The starting design was a 94-residue minibinder modelled against the KH-like domain of the GTPase Der from Pelodictyon phaeoclathratiforme.

Target sequence: RKISTSVLNKFLEEALSHTHPSTKSGKELKIKYMTQINAAWPVFAFFCNDPLLVQANFRKFLENKLREHFSLEGVPISMRFMQK

Starting binder sequence: DKEILEKIKIVDKLLKKYRKLVEEGGDYKDNLKKLISAERDFAATVFEKTGNEGRQIFFNMLADLGEDVLETGEPFLAEDASDDIEDIIDEYEN

Folding the sequences together gives this model.
Amino acid sequence: RKISTSVLNKFLEEALSHTHPSTKSGKELKIKYMTQINAAWPVFAFFCNDPLLVQANFRKFLENKLREHFSLEGVPISMRFMQK
Amino acid sequence: DKEILEKIKIVDKLLKKYRKLVEEGGDYKDNLKKLISAERDFAATVFEKTGNEGRQIFFNMLADLGEDVLETGEPFLAEDASDDIEDIIDEYEN
């Protein structure tokens, strides 16, 4: 099942509207866009200023939000963070 | 690479026209169809010539957003995309 790119980006905006992820360097992590890659299982790409700023707790936060919003509990998914 | 530069400049021109049409309340549909085609063509060309998967995915994402606009009639502006495209143009001109 492919989720439309506009729906994914509305989700991203809402998920991040009240959350400022902390980073080890203190530099602000900015994730502006996401999309679903055409693959055998759901693979989501996130475009951000620096993928190295993504910490495990923030990755888990996004994963939980994504699973809850799109009913993906128990579905194997992959998340890739890319520099735009 | 001359082909990459040629194609990204086409995307740049069409995206800037799309943004202007949306901001003015104009009929953007024909321009948006051209933009989508140019974005997919650039995505394929940049991956084929350079192996840059990130750019392939990014420009296909922009094309997908354009397709969603055609379907819903609700225009979407990727505010940072113009800057990203200008950076690519600068890269290939220098």

The binder's third helix laid Ile57, Phe58 and Met61 across a largely β-strand patch formed by target Tyr33, Thr35, Ile37, Phe47 and Met82. Farther along, binder Leu65 and Asp68 met Thr5 and Ser6 in a target helix. Binder Glu53 and Asp64 formed salt bridges with target Arg80 and Lys2, respectively, while Asp80 and Asp84 in the binder's fourth helix paired with target Lys84.

All structures were predictions, and every effect came from comparing computed interfaces rather than from measurement. Each variant was built on the best design so far, called the parent sequence.

With F58W and A78R, predicted binding went down. The tryptophan kept the old ring's contacts with target Tyr33 and Phe47 and reached Lys84, but the arginine, in a binder loop, lost alanine's contact with target Tyr33. Either mutation could have been responsible.

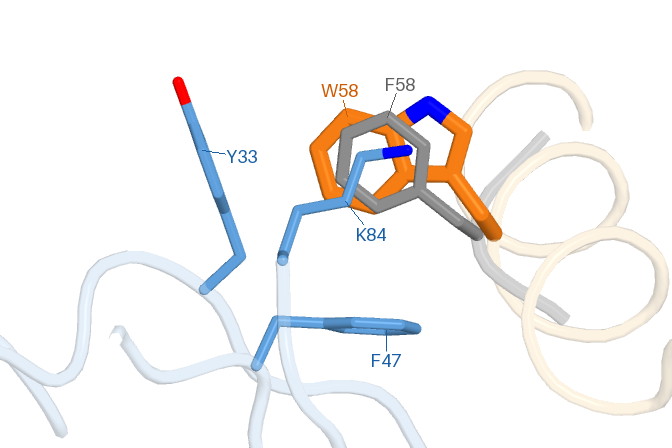
F58W beside target Tyr33, Phe47 and Lys84, with the old side chain gray, the new one orange and target residues blue. Dashes in these pictures mark polar contacts in a single prediction; the text counts only contacts that most of the models share.

In simulations of the complex, the M61R/L65Y variant bound far less favorably than the parent sequence and could not be placed reliably. Binder Met61 had rested against target Tyr33, Thr35 and Phe47, where burying a charge would probably be costly, although the bulkier tyrosine may also have interfered.

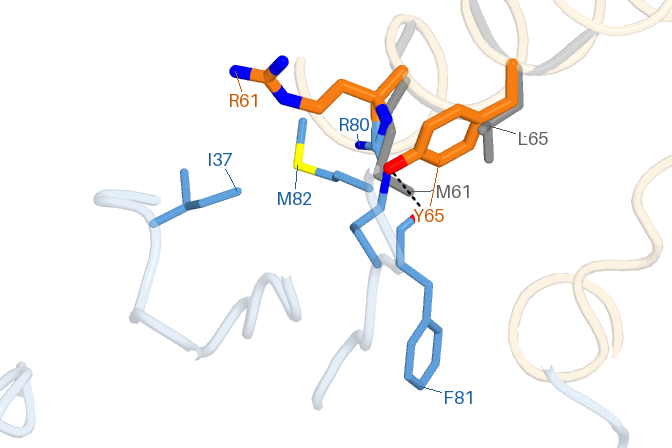
M61R and L65Y, with the old binder laid onto the new pose, and target Ile37, Arg80, Phe81 and Met82.

Bearing L65M, P75I and A78F, the binder was predicted to bind less strongly. Its Met65 kept target Thr5 but exchanged Ser6 for Asn9. In the binder loop, position 75 still made no lasting contact, and Phe78 only grazed target Tyr33 despite being much larger than alanine.

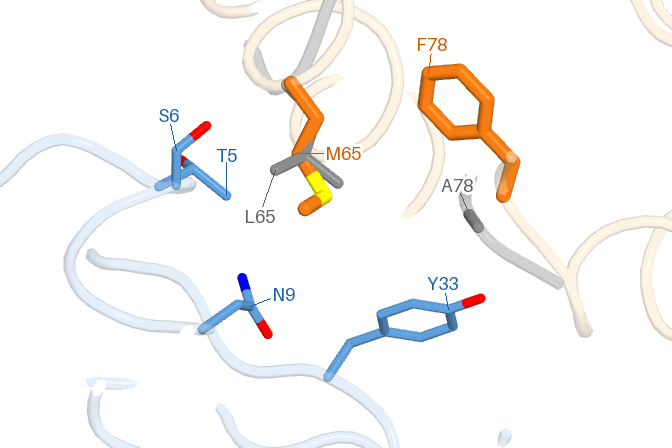
L65M and A78F with target Thr5, Ser6, Asn9 and Tyr33.

The L65H variant, set against the parent sequence, was a roughly equivalent binder in the model and was not kept. Histidine lay against target Thr5 as leucine had, and replaced packing against Ser6 with a hydrogen bond. These small hydroxyl-bearing neighbors apparently accommodated a polar ring as readily as a hydrocarbon.

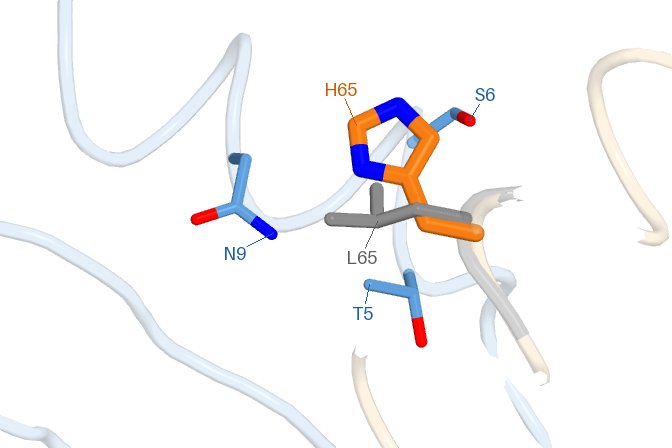
L65H with target Thr5, Ser6 and Asn9.

For I57Y with D84Q, computed binding fell. Tyrosine touched the same target residues as isoleucine (Ile37, Phe47 and Met82), while the neutral glutamine stayed against target Lys84 without the salt bridge. The missing charge pair was one plausible cause, and a poorer fit of the ring another.

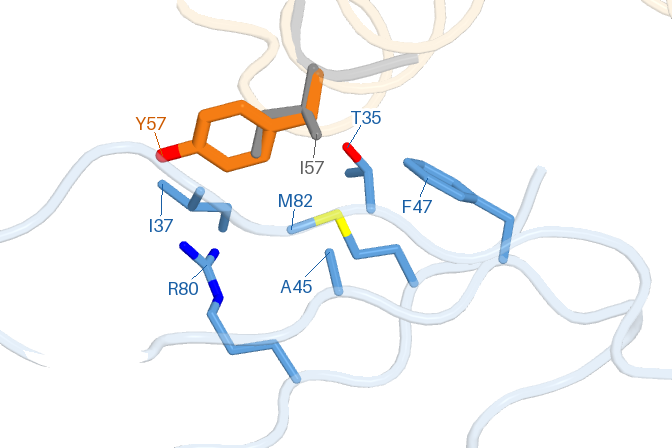
I57Y with target Ile37, Phe47, Met82 and their neighbors.

When modelled with the target, the I57Y/M61A/D68H variant bound far less favorably than the parent sequence, with no dependable binding geometry. Alanine removed most of a side chain that had covered target Tyr33 and Phe47, and histidine replaced a carboxylate that had hydrogen-bonded to target Thr5 and Ser6. The effects of the three mutations could not be separated.

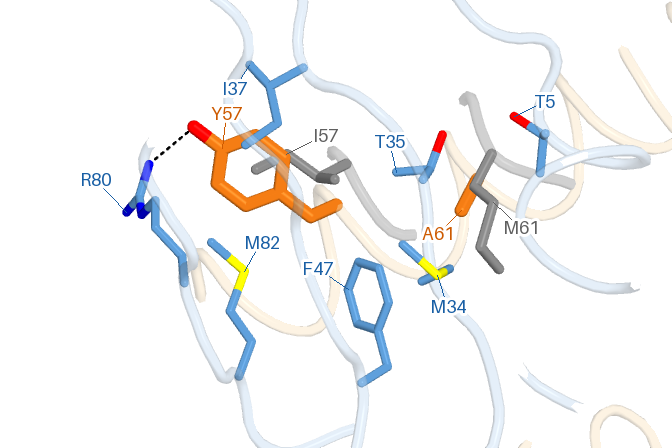
I57Y and M61A with target residues including Thr35, Ile37, Phe47 and Met82.

Carrying D68E, the binder had about the same predicted strength, so the parent sequence was retained. Glutamate preserved the hydrogen bonds to the backbone of target Thr5 and Ser6 and to the Ser6 hydroxyl. Carboxylates suit the exposed backbone NH groups at the start of a helix, and either side-chain length seemed to serve.

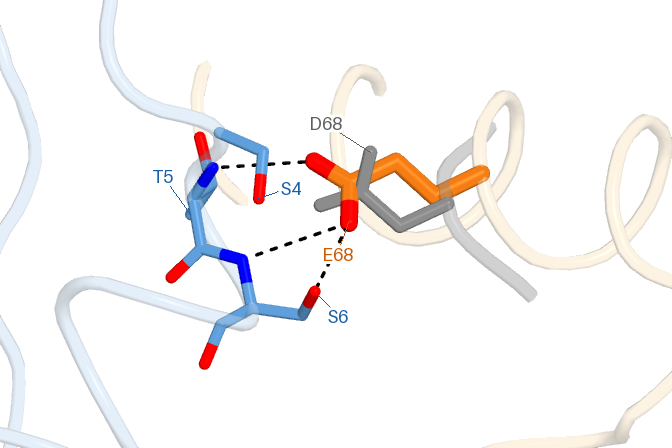
D68E with target Ser4, Thr5 and Ser6.

The G54M variant, compared with the parent sequence, was a stronger predicted binder. Glycine at this third-helix position had scarcely reached target Phe47 and Met82, whereas methionine settled against both and against Lys84. The flexible nonpolar chain probably filled unused space, and replacing glycine may also have steadied the helix. This variant became the parent sequence.

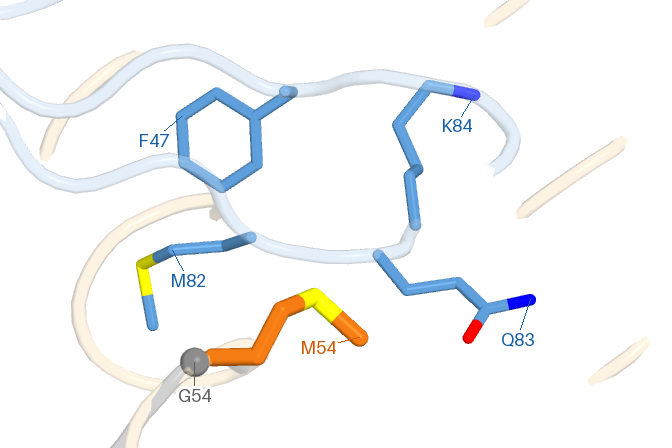
G54M with target Phe47, Met82, Gln83 and Lys84.

With M54L and L65N, modelled binding went down. Leucine held on to target Phe47 and Met82 but no longer reached Lys84, and asparagine only brushed target Thr5 and Ser6. Thinner packing at either end of the helix's binding face could explain the decline.

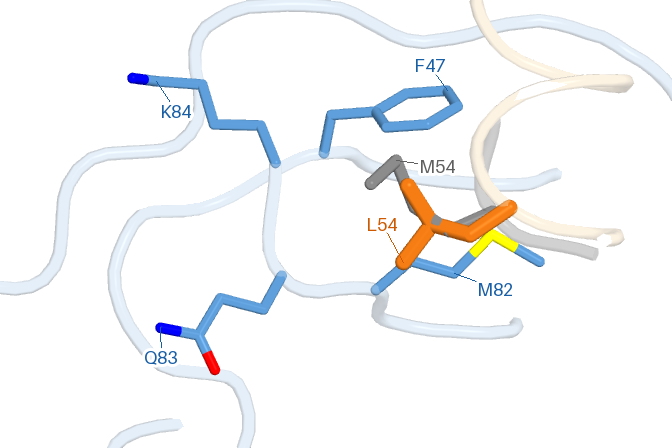
M54L with target Phe47, Met82, Gln83 and Lys84.

In simulations, the F58V/M61V/D84W variant bound far less favorably than the parent sequence, and its position on the target was uncertain. The valines shortened both side chains that had spanned target Tyr33 and Phe47, while tryptophan removed a charge partner of target Lys84. Together they probably left too little to anchor the binder.

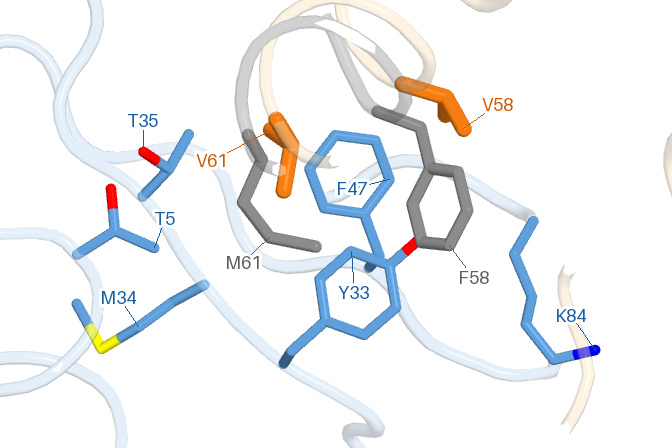
F58V and M61V with target residues including Tyr33, Thr35, Phe47 and Lys84.

Bearing D64E and E74W, the binder was expected to hold the target less strongly. Its Glu64 kept the salt bridge to target Lys2 and added hydrogen bonds to Thr5 and Thr35, while binder loop position 74 remained without a stable contact. Elsewhere, binder Met54 lost target Phe47 and Lys84, so the new polar contacts may have come at the expense of packing.

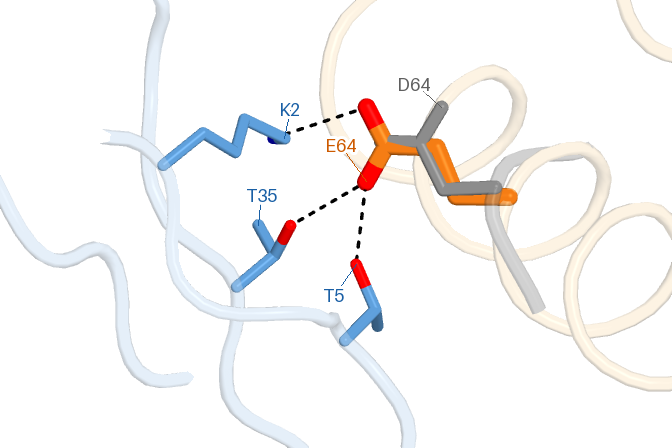
D64E with target Lys2, Thr5 and Thr35.

The M54S/A78L variant, set against the parent sequence, was computed to be a stronger binder. Serine gave up methionine's packing and only skimmed target Phe47, Met82 and Gln83, while leucine offered target Tyr33 more nonpolar surface than alanine had. Nearby, binder Phe76 gained contacts with target Ser6 and Lys10, and the backbone of binder Ala81 hydrogen-bonded to target Tyr33. A better-seated loop may have outweighed the lost packing, though neither mutation was tested alone. Both were carried forward.

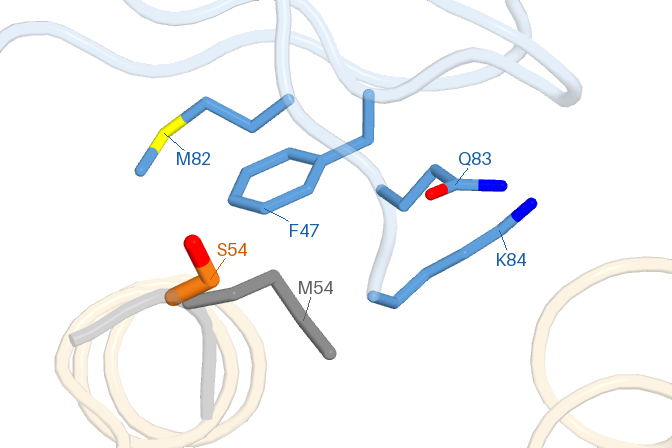
M54S with target Phe47, Met82, Gln83 and Lys84.

On adding G26E, N52Y and D87E, predicted binding went up. None of these binder positions had made a persistent contact before, and Glu26, in a loop, still made none. Tyr52, in another loop, now hydrogen-bonded to the backbone of target Lys84, while Glu87 in the fourth helix formed a salt bridge with that lysine. Binder Ile88 also closed against it. All three mutations entered the parent sequence.

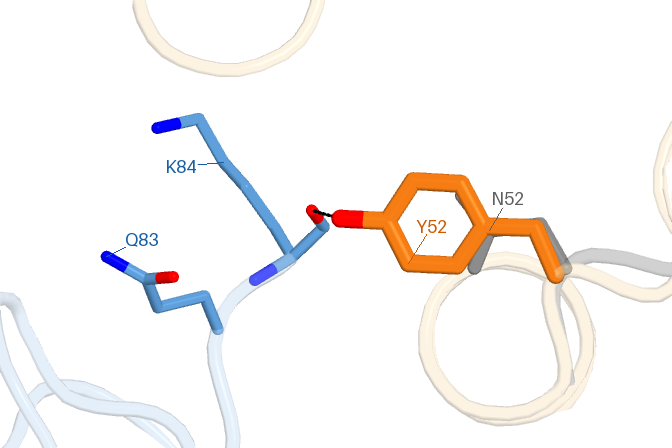
N52Y with target Gln83 and Lys84.

In the simulated complex, the M61V variant bound far less favorably than the parent sequence. Methionine had spanned target Tyr33, Thr35 and Phe47, but valine touched only Thr35. Because this mutation stood alone, it pointed directly to position 61, where a short, branched side chain apparently could not reach the aromatic rings.

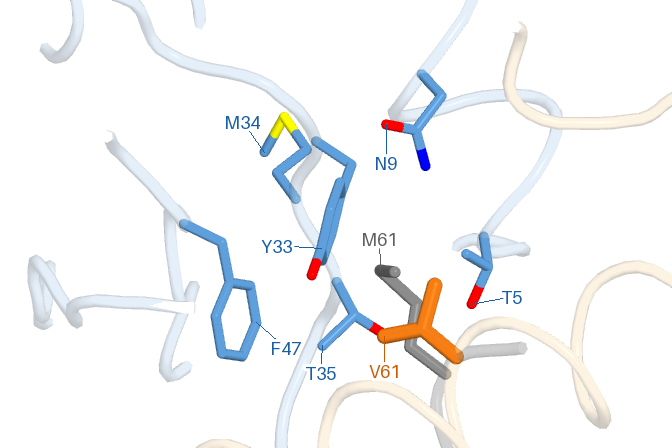
M61V with target Tyr33, Thr35, Phe47 and their neighbors.

Carrying F58Q, the binder was predicted to bind much less strongly. Glutamine still lay against target Tyr33 and Phe47, and even made hydrogen bonds to Tyr33 and the Lys84 backbone. These seemed a poor exchange for phenylalanine's broad nonpolar face, perhaps because an amide must shed water to enter such a site.

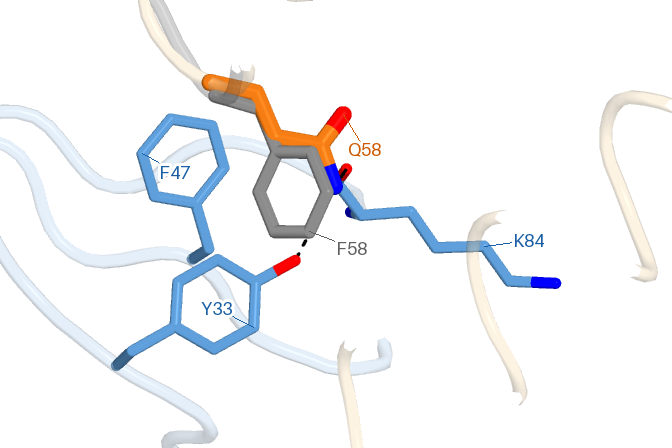
F58Q with target Tyr33, Phe47 and Lys84.

The E87D variant, compared with the parent sequence, was a roughly equivalent binder in the prediction, and Glu87 was retained. Restoring the shorter aspartate removed this position's salt bridge and packing with target Lys84, so those contacts apparently added little. By inference, the earlier three-mutation gain owed more to N52Y or G26E, of which only the tyrosine contacted the target.

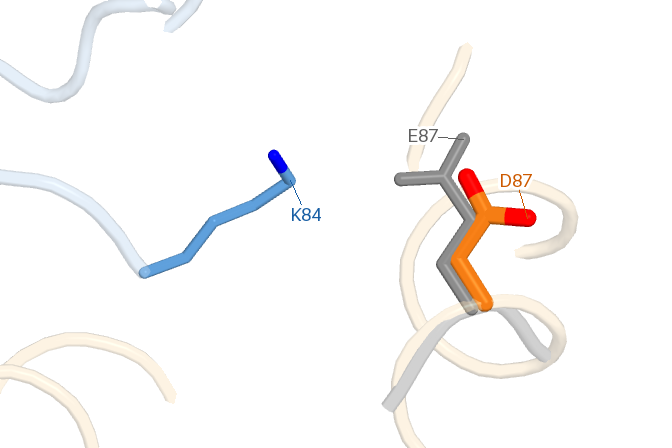
E87D with target Lys84.

The best design overall carried G26E, N52Y, G54S, A78L and D87E relative to the start. It was predicted to bind far better than the starting design, with a confidently modelled interface.

Final binder sequence: DKEILEKIKIVDKLLKKYRKLVEEGEDYKDNLKKLISAERDFAATVFEKTGYESRQIFFNMLADLGEDVLETGEPFLLEDASDDIEEIIDEYEN

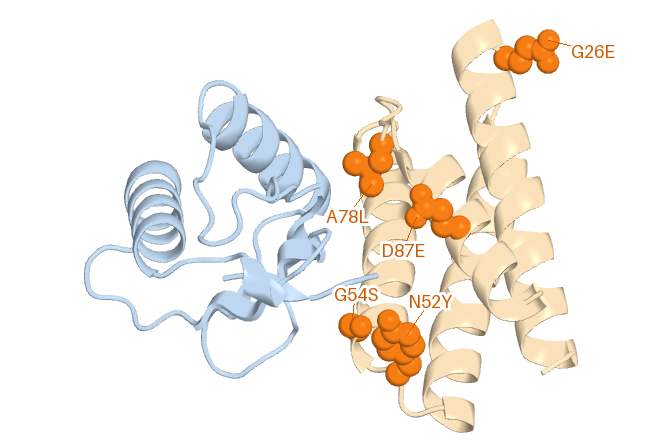
The whole final complex, with the target pale blue, the binder pale orange and side chains that differ from the start as orange spheres.

Above all, the predictions favored nonpolar cover for target Tyr33 and Phe47, supplied by an aromatic phenylalanine at binder position 58 and a long, flexible methionine at 61, with Ile57 alongside. A polar amide at 58 or a short valine at 61 was enough on its own to cause a large predicted loss, and every variant that replaced Met61 fared far worse.

Around that core, the favored design placed binder Leu78 against target Tyr33 and binder Tyr52 at the backbone of target Lys84, although each arrived with other mutations. Binder position 54 did better with methionine than glycine, yet serine served well in company with Leu78. Facing target Thr5 and Ser6, binder position 68 accepted either acidic side chain and position 65 accepted leucine or histidine. Acidic binder residues complemented target Lys2, Lys32, Arg80 and Lys84 at the rim, though the salt bridge from position 87 appeared dispensable. Combinations that put larger aromatic rings at binder positions 57, 58 or 78 were disfavored, as were variants that gained hydrogen bonds while giving up nonpolar contact with the target's strands.